# Fitting a helical minibinder to an EthD domain-containing protein

This site on a bacterial EthD domain-containing protein poses a mixed chemical problem. Nonpolar side chains lie beside charged residues and exposed backbone, so a binder has to cover a greasy surface while leaving the nearby polar groups with partners or with water.

Target sequence: MIYMVEMGFSALGLREKWDEWYLSHMKMLITIPGIRATQRFEALHDHIQPFVAMHDVTGPDVFTSDAYKTTAGPASTGEWRTLHTHWVRNVYDGMDQTPDVSMNAFLMIAESGAERHFPPDITQHVLRSVGLDREPPRRVLAVTDQPSLAARAMDQPGIRVLKPLTPRLVAERA

Starting binder, 73 residues: MSKFKKSLKKVIKELRVYAHAGNKDPVKEFKEFYADRQKRDSGSDKKVMKILESLFKKTDDLKEIIKELEKLL

This is the structural model for those sequences.
């Protein structure tokens, strides 16, 4: 399952410090039992939620665990929390593992049927929210390393095209 | 927003895609992509096209081209 966190960031002068903190936050998250990997992304175009983090989770019971509550609860974000705008969290079912998006590849997120604009030979992952905010209830993910495909998709309403900001960080233990 | 600025914003986004990709010749690939798109979208981008041609004569660094185009917004 995918724990997907989406936001904007209001303090452009603090971007570099925020990226450093976010990397440390991601490394902490993968120490929690049931969080297997994490990867962070930024949209290549204007969007209300240009930043996306995808966390590979075993299931929604991670969020009720004592390990999560004590280490990753609201206090773990600290003062950074107020600088996140349009902050949305979902648990998506539809993929057994989060994709490993190469640093030169693109993540694409399609809303409201916009996946019809993807070429027929691209693998599409239909996601349904089963926990947390449950909004949007459905979306489609695709990954491409073809810049022409990403550029055409980005020109369509309802498609967000993102670059990875980090490699996929994997938990050191099973 | 003017047709020129709308067209310029679209080109800037497309250039960011090609600047991010790890391809061997991102300038050549962008030029091929842009030429193909212009065949389907006749007549709307002539001013932007001339500006791009001028910039490509000065540099093959897509990040510099994006920076120069952003000054026109």
């Amino acid at each position: 399952m995918i724990y997907m966190v989406e936001m904007g960031f209001s303090a452009l002068g603090l971007r570099e410090k925020w990226d450093e903190w976010y990397l440390s936050h991601m490394k902490m998250l993968i120490t929690i039992p049931g969080i297997r990997a994490t990867q962070r992304f930024e949209a290549l175009h204007d969007h209300i939620q240009p930043f996306v983090a995808m966390h590979d989770v075993t299931g929604p019971d991670v969020f009720t665990s004592d390990a999560y509550k004590t280490t990753a609860g609201p206090a773990s974000t600290g003062e950074w929390r107020t600088l996140h705008t349009h902050w949305v969290r979902n648990v998506y079912d539809g993929m057994d593992q989060t994709p490993d998006v190469s640093m030169n590849a693109f993540l694409m997120i399609a809303e409201s049927g916009a996946e019809r604009h993807f070429p027929p030979d691209i693998t599409q992952h239909v996601l349904r929210s089963v926990g947390l905010d449950r909004e949007p209830p459905r979306r489609v993910l695709a990954v491409t390393d073809q810049p022409s495909l990403a550029a055409r998709a980005m020109d369509q309403p309802g498609i967000r095209v993102l670059k990875p900001l980090t490699p996929r960080l994997v938990a050191e233990r099973a | 927003m003017s047709k020129f600025k709308k067209s310029l914003k679209k080109v800037i986004k497309e250039l960011r895609v090609y600047a991010h990709a790890g391809n061997k010749d991102p300038v050549k690939e962008f030029k091929e992509f842009y030429a193909d798109r212009q065949k389907r979208d006749s007549g709307s981008d002539k001013k932007v096209m001339k500006i791009l041609e001028s910039l490509f004569k000065k540099t093959d660094d897509l990040k510099e081209i994006i920076k120069e185009l952003e000054k026109l917004l």

All structures and binding outcomes here are computed, and none has been checked by experiment.

At the start, binder helix 1 lays V17 and A21 against target F106 and P147, while binder H20 hydrogen-bonds to the target backbone. From helix 2, binder F33 rests on target S148, A151 and R152. All mutations are in the binder, and each variant is built from and compared with the template, the best design so far.

## 1. Y18->W, A21->M, F33->S

For Y18->W, A21->M and F33->S, the model expects binding to fall sharply. In the template, binder Y18 and A21 both meet target P147, and binder F33 covers the adjoining helix. The variant has no reliable placement on the target. Crowding at 18 and 21 or the loss of the ring at 33 could be responsible. The starting design remains the template.

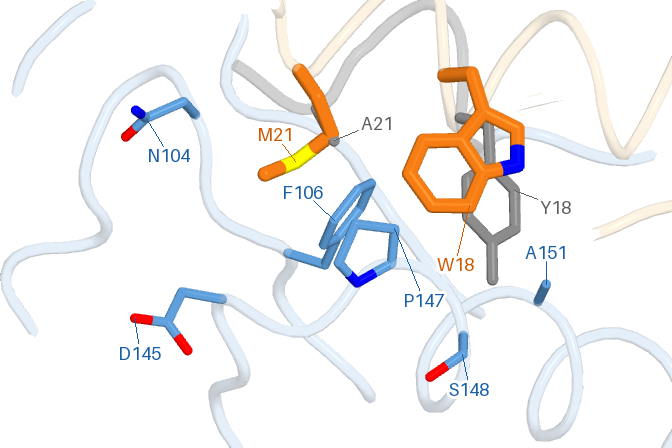
A21->M and Y18->W near target F106, P147 and S148, with old side chains gray, new ones orange and target residues blue. In every panel, a dashed line is a polar contact in that particular model; the text follows the consensus of the predictions, so the two can differ.

## 2. E29->K, F33->I

After E29->K and F33->I, the binder is predicted to bind much more loosely. Binder E29 only grazes target P147, whereas binder F33 lies against target S148, A151 and R152. No convincing complex forms in the model. Branched isoleucine may be a poor substitute for a flat ring, though the charge reversal could also contribute. Both mutations are dropped.

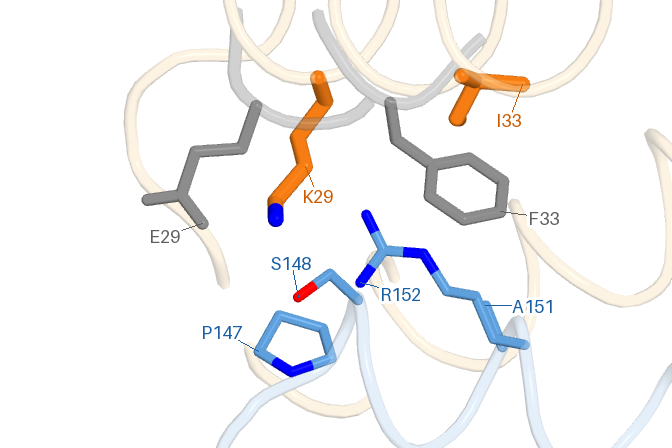
F33->I and E29->K, overlaid on the template's pose, near target P147, S148, A151 and R152.

## 3. E14->D, V17->Q, F33->I

Following E14->D, V17->Q and F33->I, the target is predicted to be bound far worse than by the template. Binder V17 normally sits among target F106, P147, A151 and M154, where a polar amide would probably be costly to bury. The variant also lacks the ring at 33 and keeps an acid at 14. Its docking is too uncertain to separate these effects, and the template stands.

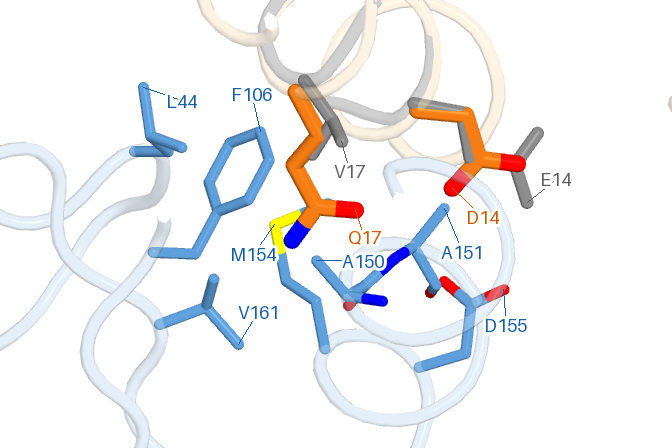
V17->Q and E14->D, superimposed on the template's pose, near target F106, A151, M154 and D155.

## 4. K13->S, Y34->W, E68->I

The complex with the K13->S, Y34->W and E68->I variant is modelled as tighter than the template's. Binder S13 keeps the lysine's contacts with target H45 and M154 and adds a hydrogen bond to the backbone of target L44. Elsewhere, binder K9 gains a salt bridge to target D46, binder V17 reaches target L44 and binder H20 reaches target P164, while binder F33 leaves target R152.

The smaller serine may let helix 1 settle closer. Binder W34 and I68 make no lasting target contact but could influence the fold, so the credit belongs to the set. This variant becomes the template.

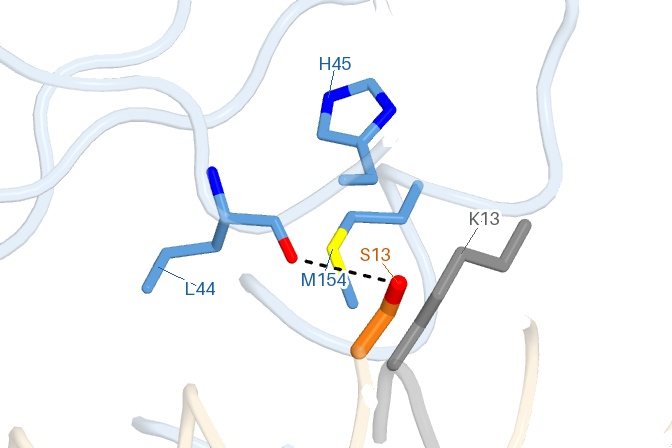
K13->S beside target L44, H45 and M154.

## 5. R16->L, A21->E, E29->K

For R16->L, A21->E and E29->K, the model expects binding to fall. Binder L16 only brushes target L44, which the arginine lay against. Binder E21 gives up alanine's packing on target F106 and P147 for glancing contact with target M103 and N104, and binder K29 has no steady partner. A carboxylate plausibly suits the nonpolar patch poorly, although packing thins at 16 too. The template is kept.

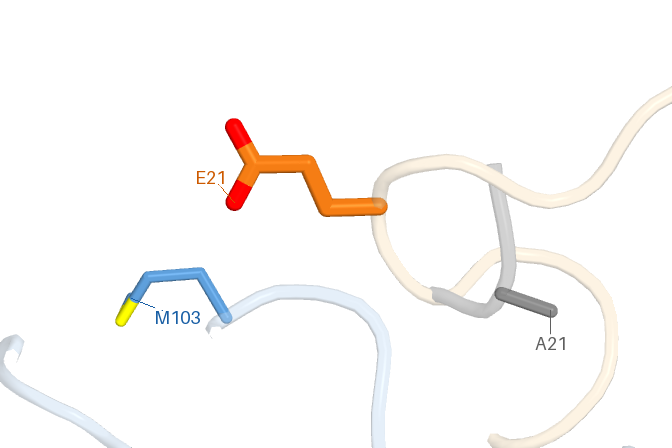
A21->E near target M103, with the old binder laid onto the new pose.

## 6. S13->Y, V17->W, F33->Q

After S13->Y, V17->W and F33->Q, the binder is expected to bind far more loosely. Large rings replace the serine that bonds to target L44 and the valine enclosed by the nonpolar patch, while position 33 turns polar. The model finds no trustworthy arrangement, so overcrowding along helix 1 is only an inference. The variant is set aside.

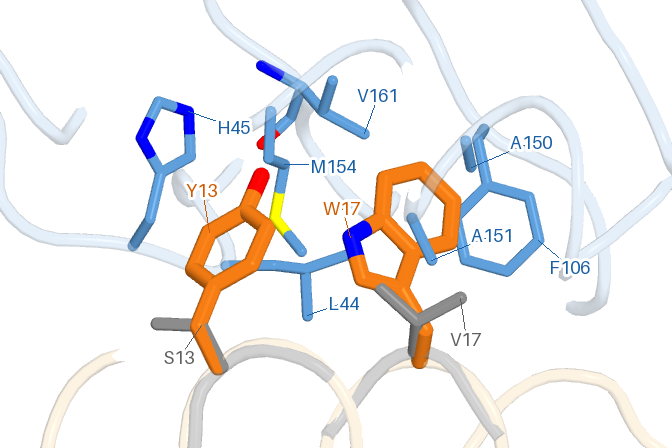
V17->W and S13->Y, overlaid on the template's pose, near target L44, H45, F106 and M154.

## 7. S13->D, R16->K

Following S13->D and R16->K, the target is expected to be bound worse than by the template. Binder D13 still touches target H45 and M154 but loses the hydrogen bond to the backbone of target L44. Unlike a hydroxyl, a carboxylate cannot donate a hydrogen bond, which may explain this. Binder K16 hardly reaches target L44, and binder H20 loses target P164. Neither mutation is retained.

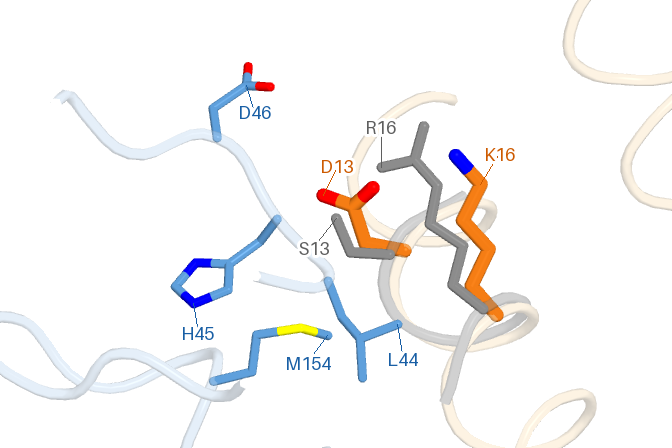
S13->D and R16->K beside target L44, H45, D46 and M154.

## 8. H20->Q, A21->T

The complex with the H20->Q and A21->T variant is computed to be much weaker than the template's. Binder Q20 keeps the backbone hydrogen bond to target M103 and packing on target F106 and K163, but loses target A105, N104 and P164. Binder T21 retains target P147 without F106, and binder V17 slips off target L44. Either mutation could be responsible, since both shed contacts. The template is unchanged.

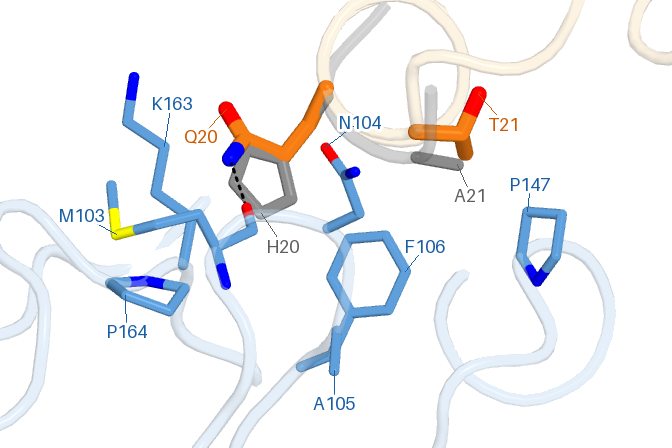
H20->Q and A21->T among target M103, A105, F106, P147 and K163.

## 9. Y18->F, R37->K

For Y18->F and R37->K, the model expects binding to rise. Without its hydroxyl, the binder ring at 18 trades a hydrogen bond to the backbone of target S148 for packing across target P147, S148 and A151. Binder K37 forms a salt bridge with target D155, where the arginine had no steady contact.

Binder K10 now merely touches that aspartate instead of pairing with it, binder F33 regains target R152, and binder H20 loses target P164. Broader ring packing and the new charge pair may both help, and both mutations enter the template.

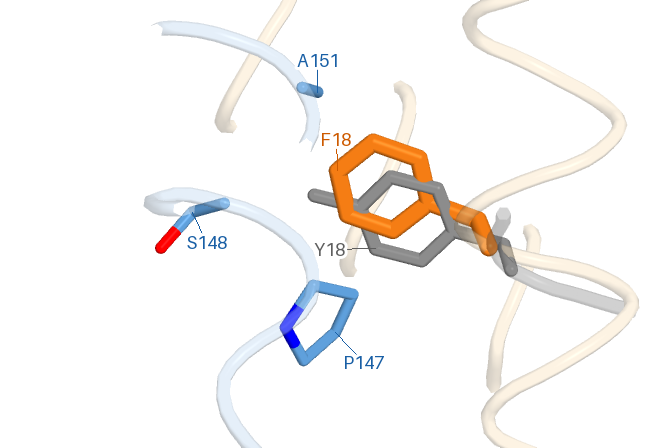
Y18->F against target P147, S148 and A151.

## 10. A19->V, E53->D

After A19->V and E53->D, the binder is predicted to bind more tightly. Neither position 19 in helix 1 nor position 53 in helix 3 holds a target contact before or after, so the contacts do not explain the gain. This variant is the new template.

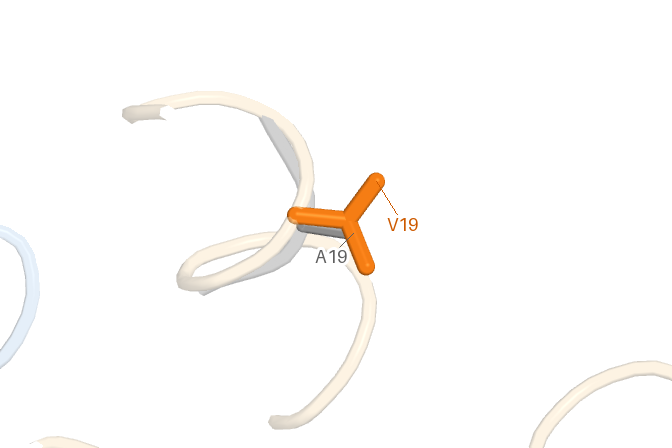
A19->V, with no target residue close enough to be drawn.

## 11. V17->K, F18->E

Following V17->K and F18->E, the target is predicted to be bound far worse than by the template. Both original side chains cover target P147 and A151, and their charged replacements leave the binder without a credible docking. The likely cost is stripping water from charges against a nonpolar surface. The template stays.

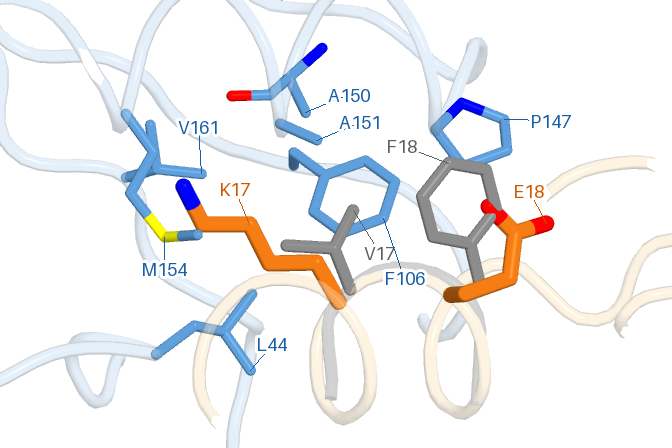
V17->K and F18->E, superimposed on the template's pose, near target F106, P147, A151 and M154.

## 12. K10->S, F56->L

The complex with the K10->S and F56->L variant is modelled as about as tight as the template's. Lysine and serine at binder position 10 both just skim target D155, and position 56 in helix 3 stays off the interface. Little contact is at stake, and the mutations are not carried forward.

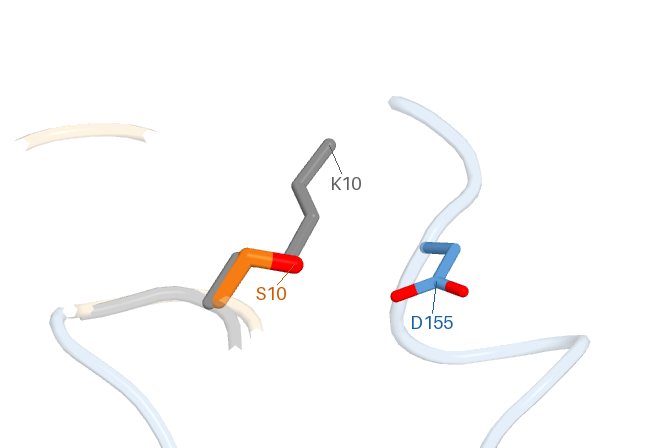
K10->S near target D155.

## 13. L8->I, E14->M, L72->Y

For L8->I, E14->M and L72->Y, the model expects binding to hold. Binder E14 touches target M154 but puts a negative charge near target D155. Methionine instead rests on that aspartate, which regains its salt bridge with binder K10. However, binder D41 now approaches target D155, perhaps exchanging one repulsion for another. Positions 8 and 72 make no steady target contact, and the template is kept.

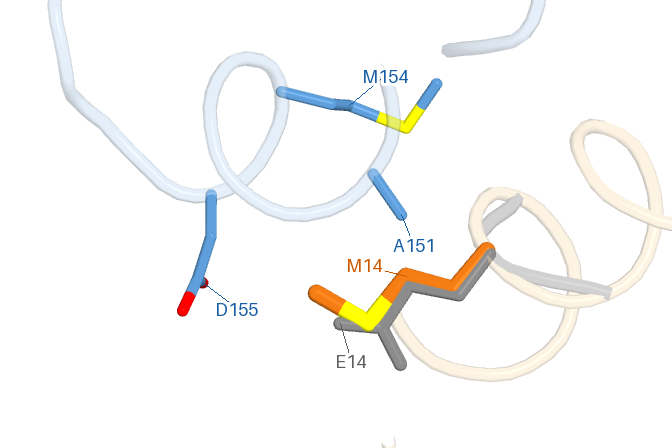
E14->M beside target A151, M154 and D155.

## 14. W34->Y, S54->K, I68->E

After W34->Y, S54->K and I68->E, the binder is expected to bind much more loosely. None of these positions steadily touches the target in the template, yet the variant cannot be placed with confidence. The mutations at 34 and 68 undo part of variant 4, hinting that these residues support the binder's shape, but S54->K could also be the cause. The variant is discarded.

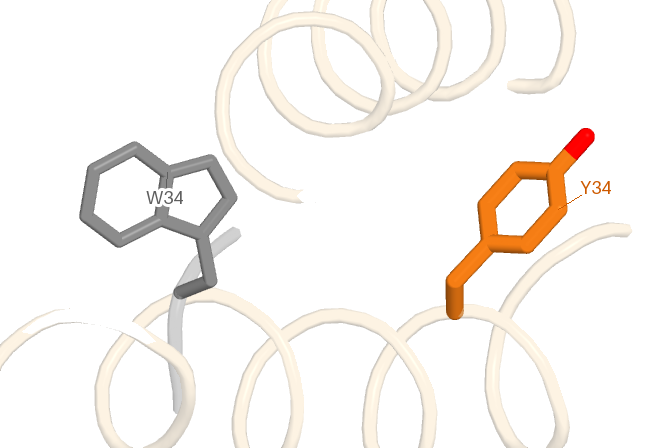
W34->Y, overlaid on the template's pose, with no target residue near enough to show.

## 15. V11->I, E14->M, K24->P

Following V11->I, E14->M and K24->P, the target is expected to be bound about as well as by the template. Binder M14 again meets target D155, with binder K10 pairing to that acid and binder D41 close by. Binder F33 gains target S148, while binder S13 loses target M154. Position 11 and loop position 24 remain off the interface. The exchanges appear to balance, and the template stands.

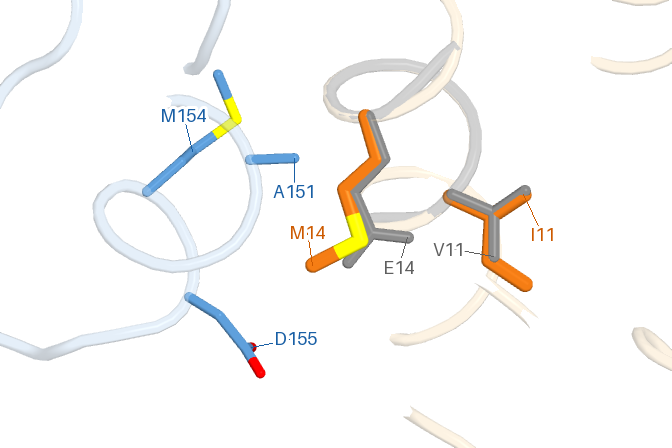
E14->M and V11->I with target A151, M154 and D155.

## 16. E14->M, H20->Q

The complex with the E14->M and H20->Q variant is predicted to be about as tight as the template's. The contact shifts of variant 15 recur. Binder Q20 loses target A105 and N104 but retains the hydrogen bond to target M103 and packing on target F106 and K163. Glutamine thus seems tolerable, which points toward A21->T as the problem in variant 8, although the backgrounds differ. The template is retained.

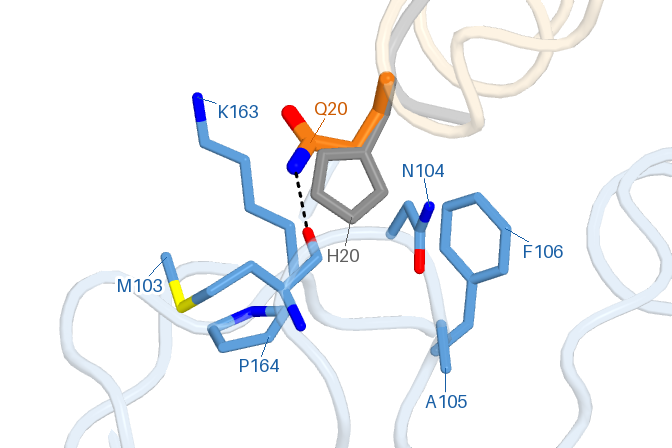
H20->Q among target M103, N104, A105, F106 and K163.

## What the predictions favor

The best design is variant 10, which carries K13->S, Y18->F, A19->V, Y34->W, R37->K, E53->D and E68->I. It is predicted to bind far better than the start, with a confidently modelled interface.

Final sequence: MSKFKKSLKKVISELRVFVHAGNKDPVKEFKEFWADKQKRDSGSDKKVMKILDSLFKKTDDLKEIIKILEKLL

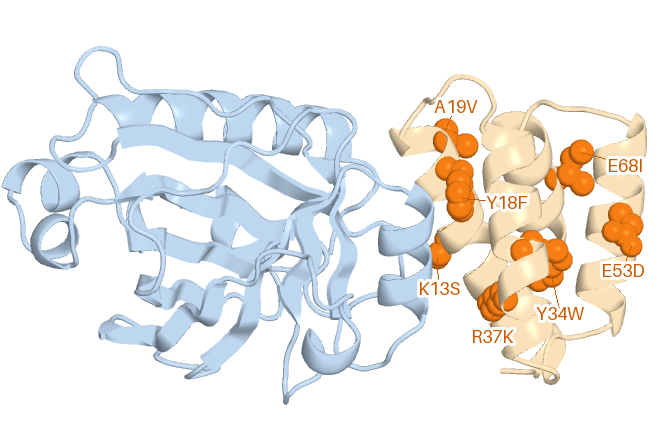
The final complex, with the target pale blue, the binder pale orange and side chains that differ from the start as orange spheres.

The predictions favor a nonpolar center on the binder: compact V17 and small A21 against target F106 and P147, with aromatic F18 and F33 over target A151. Around it, they favor a small hydrogen-bonding side chain at binder 13 for the backbone of target L44, and histidine, or apparently glutamine, at 20 for the backbone of target M103. Binder lysines at 9 and 37 pair with target D46 and D155.

Binder positions 10 and 14 tolerate serine and methionine, respectively, while W34 and I68 seem worth keeping despite lying off the interface. With the caution that mutations always come in groups here, the predictions favor avoiding charge at 17, 18 and 21, extra bulk at 13, 17 and 21, and loss of the ring at 33.